Interviewer: The target is a DUF2188 family protein from a Chitinophaga species, possibly a single domain of that protein: MPWYNGDYPPSYKNKPVKVRNKAVEIANALLAEGMPEGVAIATGLKRARETFSNKNANKSRKKPLSTKRSRAKSDDEDSHV

The starting nanobody, numbered sequentially along its chain, is: QVQLVESGGGLVQAGGSLRLSCGASGTISDFDAMGWYRQASGKQRELVASIFINGATVYADSVKGRFTISRDNAKNTVYLQMNSLKPEDTAVYYCKALDTGGLRAKSYWGQGTQVTVSS

Modelled complex:
Amino acid sequence: MPWYNGDYPPSYKNKPVKVRNKAVEIANALLAEGMPEGVAIATGLKRARETFSNKNANKSRKKPLSTKRSRAKSDDEDSHV
Amino acid sequence: QVQLVESGGGLVQAGGSLRLSCGASGTISDFDAMGWYRQASGKQRELVASIFINGATVYADSVKGRFTISRDNAKNTVYLQMNSLKPEDTAVYYCKALDTGGLRAKSYWGQGTQVTVSS
Repeated sequence: MPWYNGDYPPSYKNKPVKVRNKAVEIANALLAEGMPEGVAIATGLKRARETFSNKNANKSRKKPLSTKRSRAKSDDEDSHV
Repeated sequence: QVQLVESGGGLVQAGGSLRLSCGASGTISDFDAMGWYRQASGKQRELVASIFINGATVYADSVKGRFTISRDNAKNTVYLQMNSLKPEDTAVYYCKALDTGGLRAKSYWGQGTQVTVSS
């Protein structure tokens, strides 16, 4: 059963709005392709989270310069004993 | 823009087999589903089979046990193996791909390939 007008499956209730909206869009599209509802709901959420998780992975290159931490003489990246 | 190109259609005797291929020009990792639809003369287009990115498949009841959908992610290609063909399988077969990775979900359609099953 597709969700419109801000509606969503109960399992999406506590998800960030961006993730929830994308998950609903994906789930509706999968339902149209014949996917059973429960699987479409789960897959929509997984795919939506992967979309934003990939962006988080790109942002990991912007972390503070912790890769040069000194550690006891055992680490050229300077953080391992 | 994604382009879908079907091949493998043609004329076949009842009881015979045919394999349809659908190649995609875009990146297959963007397709959450690929599938086959068919439209017989004077009828509505209907789903024949879908394959989803997680490997799950669905089939129309009229083709279960006779048709098999498969996907080669490395080639961005989906296949429909059609066995035990019947005159009622005569239709134009369309490939469809679903991409949900962009701002809005998008569907792409091929041009269609004719399958004709003679008795």

Designer: All structures and changes in binding here are computed, and none is confirmed by measurement.

Interviewer: What does L103P do in the binder's CDR3?

Designer: Computed binding is essentially unchanged, so the starting design remains the reference. Leucine only grazes the target's K22 and E25, and proline does the same. This peripheral position appears to tolerate a more rigid backbone.

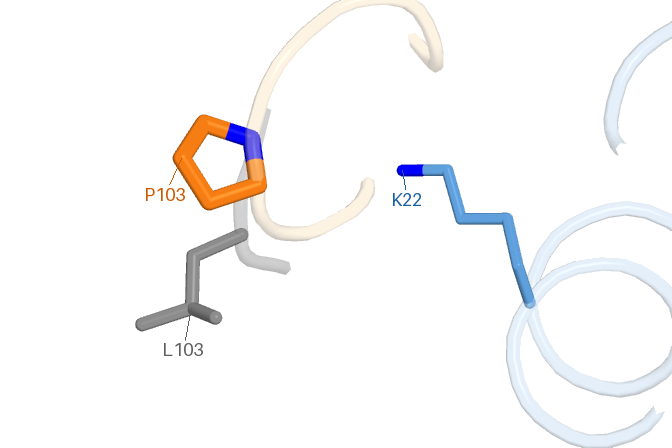
L103P beside target K22, with the old side chain in gray, the new one in orange and target residues in blue. The close-ups each come from a single predicted structure, whose polar contacts are dashed; the text goes by what most predictions agree on, which may be fewer bonds.

Interviewer: And I53V, in CDR2?

Designer: It is predicted to bind about as tightly, and the reference stands. Isoleucine brushes the target's R47, while the shorter valine makes no lasting contact. The binder shifts, and its L103 gains a backbone hydrogen bond to target K22, with no net benefit.

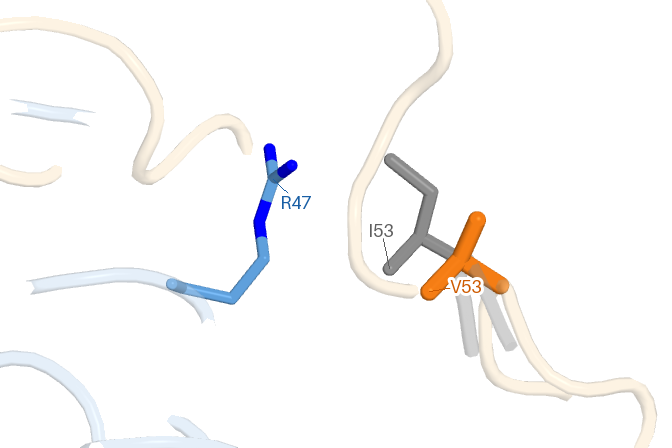
I53V with the target's R47.

Interviewer: What about D32S, in CDR1?

Designer: Computed binding holds level, so we keep aspartate. Its salt bridge with the target's R47 gives way to serine's faint contact with R47 and L30, while the binder's L98 picks up packing against that L30. Either this compensates or the salt bridge contributes little.

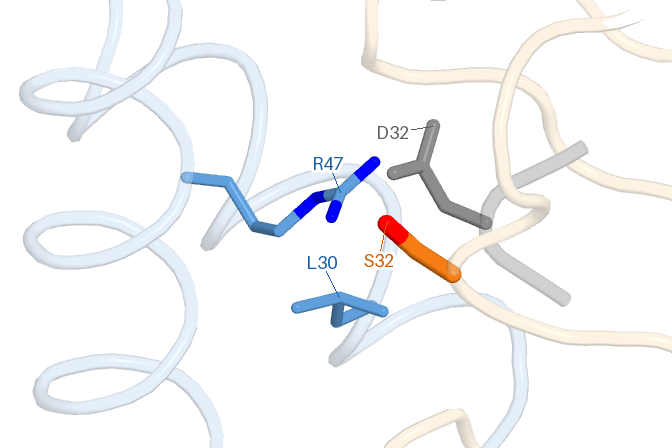
D32S with target residues L30 and R47.

Interviewer: How does D32Y/L98F/T100W fare?

Designer: This variant is predicted to bind more weakly. In the reference, D32 pairs with target R47, and in CDR3, L98 lies against target A29 and E33 while T100 rests on target I26. With aromatic rings at all three positions, the binder has no reliable placement. Crowding is plausible, but no single substitution can be blamed.

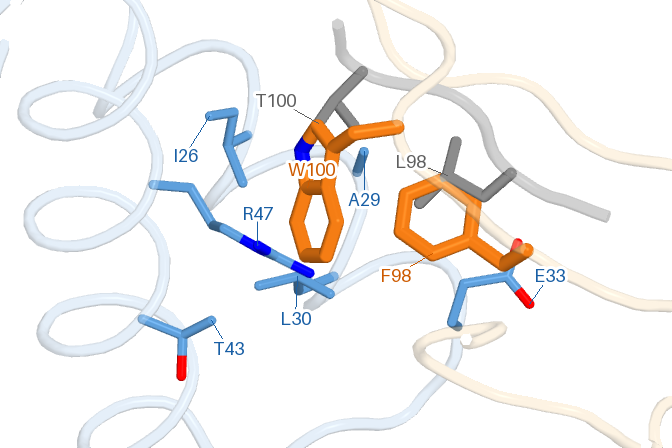
T100W and L98F with target residues including I26, A29, E33 and R47.

Interviewer: What happens with F52P/G101A/R104K?

Designer: Computed binding goes down, and the arrangement of the complex becomes uncertain. F52, in CDR2, covers the target's L30, E33 and M35, whereas G101 and R104 in CDR3 merely skim target K22 and E25, respectively. Losing the broad aromatic surface is my suspicion, though the other substitutions could contribute.

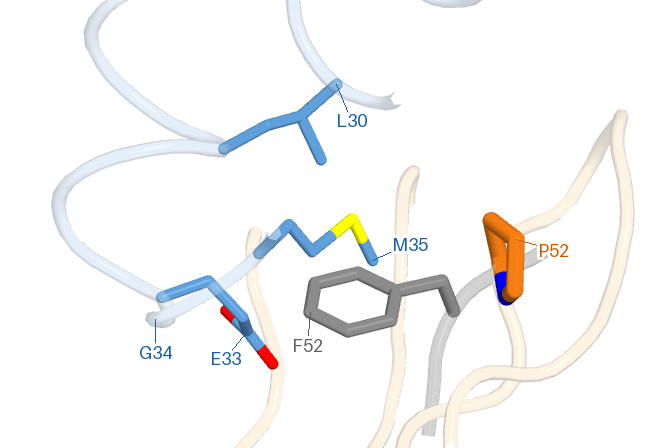
F52P with the target's L30, E33, G34 and M35.

Interviewer: What does S50N bring to CDR2?

Designer: Predicted binding stays about the same, and serine is retained. Serine hydrogen-bonds to the backbone of target E33; asparagine keeps that bond and also reaches the side chain. However, the binder moves and its A33 loses contact with E33, which may cancel the gain.

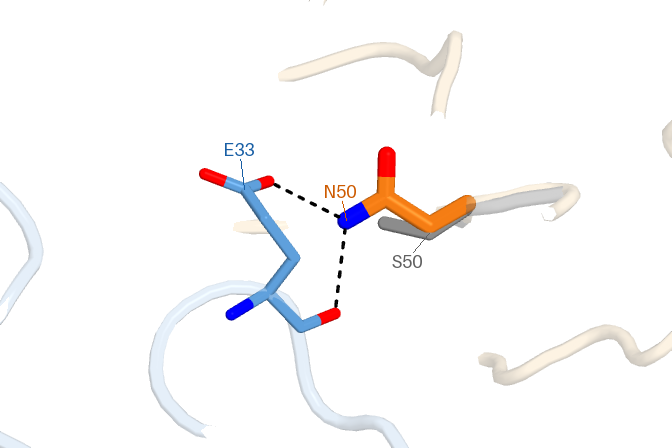
S50N at target E33, with the old binder superimposed on the new arrangement.

Interviewer: And A33M/S50T/L98I?

Designer: The prediction is weaker binding. The original residues, from CDR1, CDR2 and CDR3 respectively, all meet the target's E33. A longer side chain and two that branch near the backbone may fit poorly around it, but the model finds no dependable complex to show which matters.

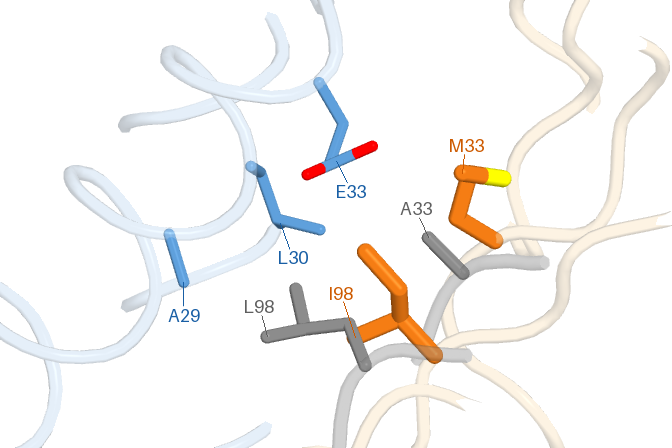
L98I and A33M with target residues A29, L30 and E33.

Interviewer: What comes of N54S, in CDR2?

Designer: It is predicted to bind more tightly and becomes the reference. Neither asparagine nor serine has a persistent contact with the target, so the contacts don't explain the gain. An effect on the loop's shape is possible.

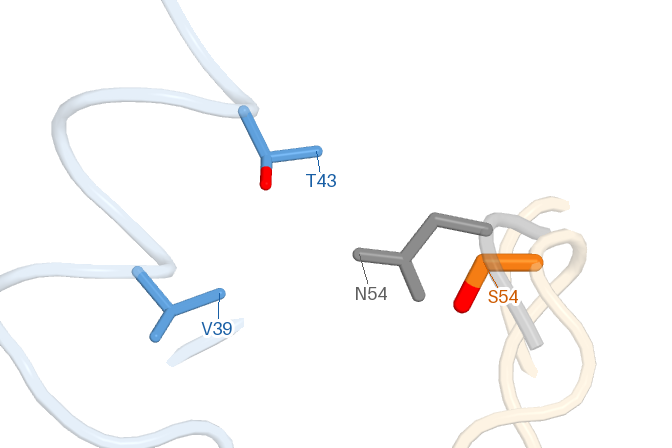
N54S with the target's V39 and T43.

Interviewer: With S54 in place, what does A33T do?

Designer: Computed binding goes down sharply. Alanine's methyl group sits against the target's E33, and with threonine the binder no longer docks convincingly. I infer that this spot has little room for a branched, polar side chain.

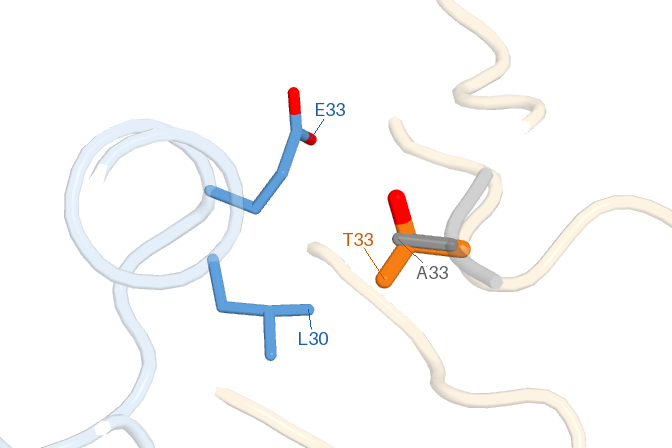
A33T near target L30 and E33, with the variant overlaid on the earlier design's arrangement.

Interviewer: How about I53R?

Designer: Computed binding goes up, and R53 joins S54 in the reference. Isoleucine has no stable target contact in the preceding design, while arginine comes close to the target's R47. Two positive charges would ordinarily repel, so this contact doesn't account for the improvement.

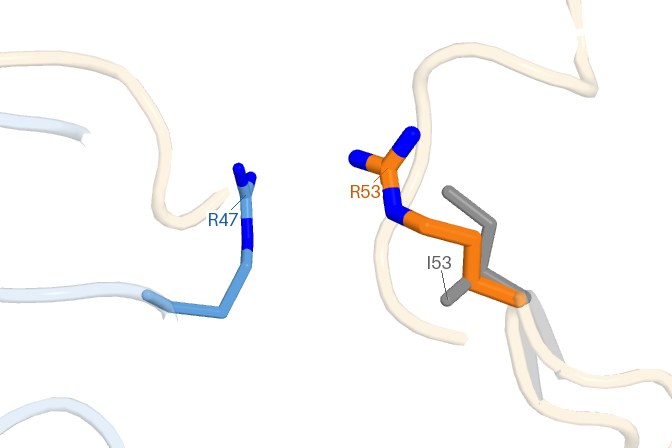
I53R beside target R47, with the old binder superimposed on the new arrangement.

Interviewer: And if that position changes again, with R53S?

Designer: The variant is predicted to bind more weakly, so arginine stays. Serine removes the like-charge pairing with target R47 but makes no lasting contact of its own. That supports a preference for arginine here without revealing why.

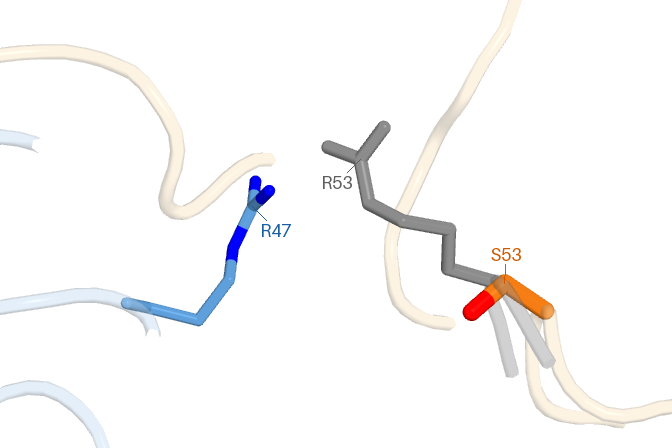
R53S with the target's R47.

Interviewer: What is the result of T27S/K96W/G102L?

Designer: Predicted binding is far weaker, with no trustworthy placement. T27 in CDR1 has no regular target contact. In CDR3, however, K96 lies against target E33 and forms a salt bridge with it, and G102's backbone hydrogen-bonds to target K22. Tryptophan cannot supply the charge, and leucine may restrict the loop; their effects can't be separated.

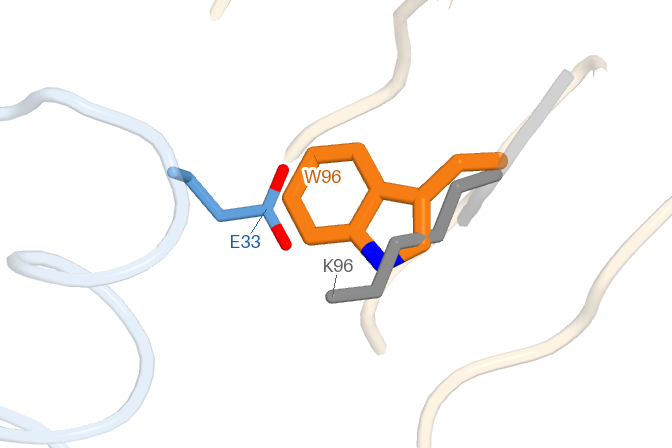
K96W at target E33, with the variant overlaid on the earlier design's arrangement.

Interviewer: What does A33F do?

Designer: Computed binding goes down. Phenylalanine still rests against the target's E33, as alanine does, but the binder's framework residue Y37 loses a hydrogen bond it has in the reference, to the backbone of target A32. Together with A33T, this suggests that extra bulk here disturbs the surrounding fit.

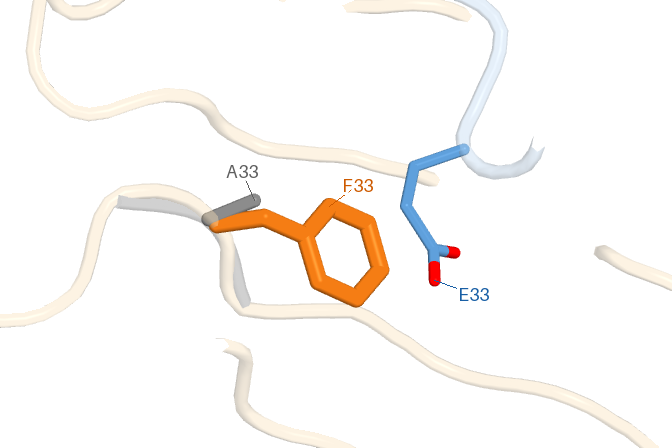
A33F with the target's E33.

Interviewer: And L98R?

Designer: It is predicted to bind much more weakly. Leucine makes a nonpolar contact with A29 on the target's helix, and with arginine no credible complex emerges. A long, charged side chain probably suits that small hydrophobic patch poorly, even with acidic target residues nearby.

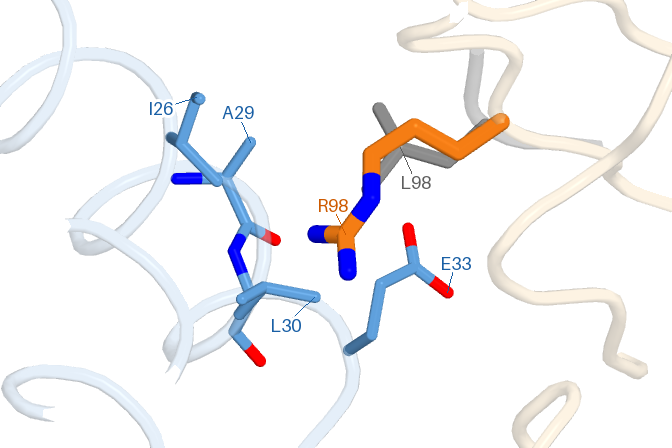
L98R near target I26, A29, L30 and E33, with the variant overlaid on the earlier design's arrangement.

Interviewer: Where does F52W/R53S/K96Q leave us?

Designer: With a large fall in computed binding and an unresolved interface. R53S is already unfavorable alone. In addition, neutral glutamine cannot replace K96's salt bridge to target E33, and tryptophan may not fit where F52 meets target L30, E33 and M35. Their shares of the loss are unknown.

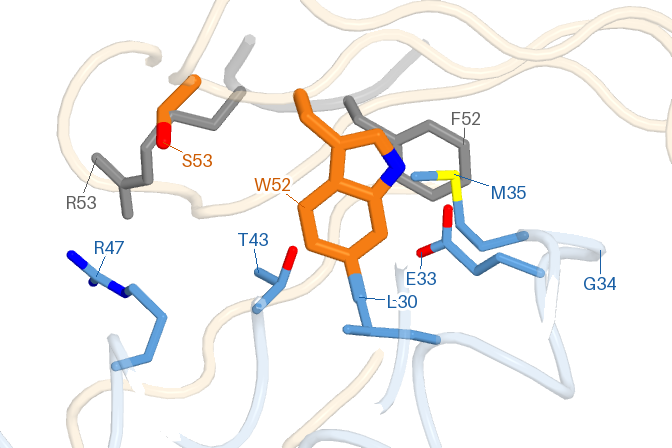
F52W and R53S with target residues including L30, E33, M35 and R47.

Interviewer: What about S29R/S50Y/F52L?

Designer: Computed binding drops steeply, and the binder's position is again uncertain. S29 in CDR1 has no consistent target contact. Tyrosine may be too large where S50 bonds to the backbone of target E33, and leucine lacks the flat ring that F52 lays against target M35. Neither explanation is tested on its own.

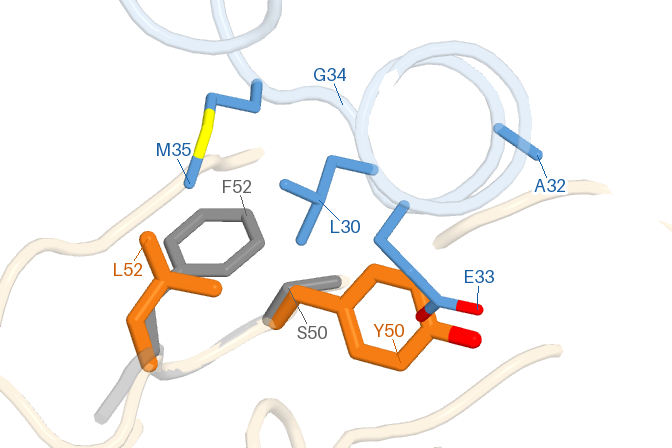
F52L and S50Y near target L30, E33, G34 and M35, with the variant overlaid on the earlier design's arrangement.

Interviewer: And T100V/G102S/A105I, in CDR3?

Designer: This variant is predicted to bind more tightly and becomes the reference. T100 and G102 have backbone hydrogen bonds to target K22, and A105 has one to target E25, which it also leans on. Those bonds go. V100 keeps the contact with target I26 and adds R47, S102 only brushes K22, and I105 spreads across the target's E25, I26 and A29. The binder's F52 also loses contact with target L30. Broader nonpolar packing on the helix plausibly outweighs the losses, but the credit belongs to the substitutions as a group.

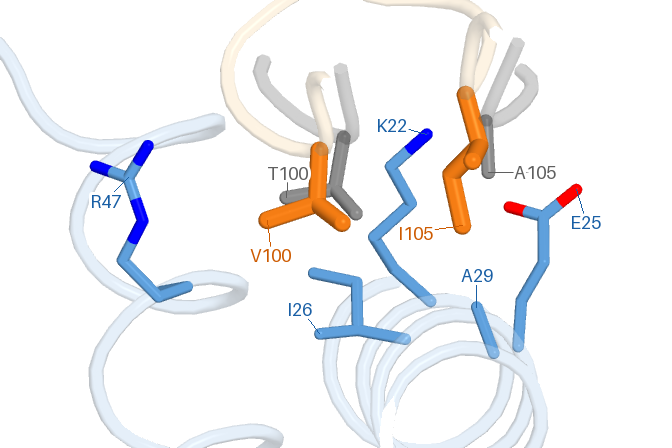
A105I and T100V with the target's K22, E25, I26, A29 and R47.

Interviewer: Which design is best overall?

Designer: The one carrying I53R/N54S/T100V/G102S/A105I. It is predicted to bind far more tightly than the starting nanobody, and its interface is modelled with confidence.

Its sequence is: QVQLVESGGGLVQAGGSLRLSCGASGTISDFDAMGWYRQASGKQRELVASIFRSGATVYADSVKGRFTISRDNAKNTVYLQMNSLKPEDTAVYYCKALDVGSLRIKSYWGQGTQVTVSS

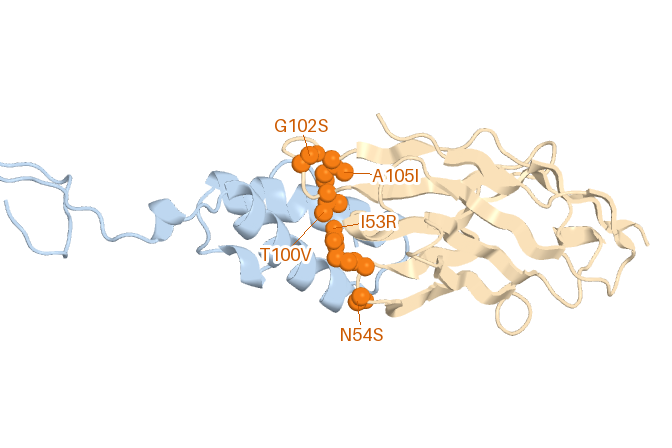
The whole final complex, with the target in pale blue, the binder in pale orange and side chains that differ from the start as orange spheres.

Interviewer: So what does this target want from a binder?

Designer: The predictions favor a close fit around the target's E33. The binder supplies positive K96 for a salt bridge, Y37 for hydrogen bonds to that side chain and to the backbone of target A32, and a small polar residue at 50 for E33's backbone. The binder's A33, framework L47 and aromatic F52 enclose the glutamate, while F52 and V58 extend onto the target's loop at M35 and G34, respectively.

Along the target's helix, they favor aliphatic side chains: the binder's L98, V100 and I105 cover the patch around I26 and A29, with L103's backbone bonding to target K22. Near target R47, the binder's D32 forms a salt bridge, though serine does about as well. R53 and S54 are preferred in CDR2 for reasons the contacts leave open.

The clearest things to avoid are a bulkier residue at binder position 33 and arginine at 98. Replacing F52 or K96 also looks risky, although that evidence comes only from combined substitutions. An added hydrogen bond is not enough by itself; the predictions appear to favor preserving the fit around target E33 while broadening nonpolar contact along its helix.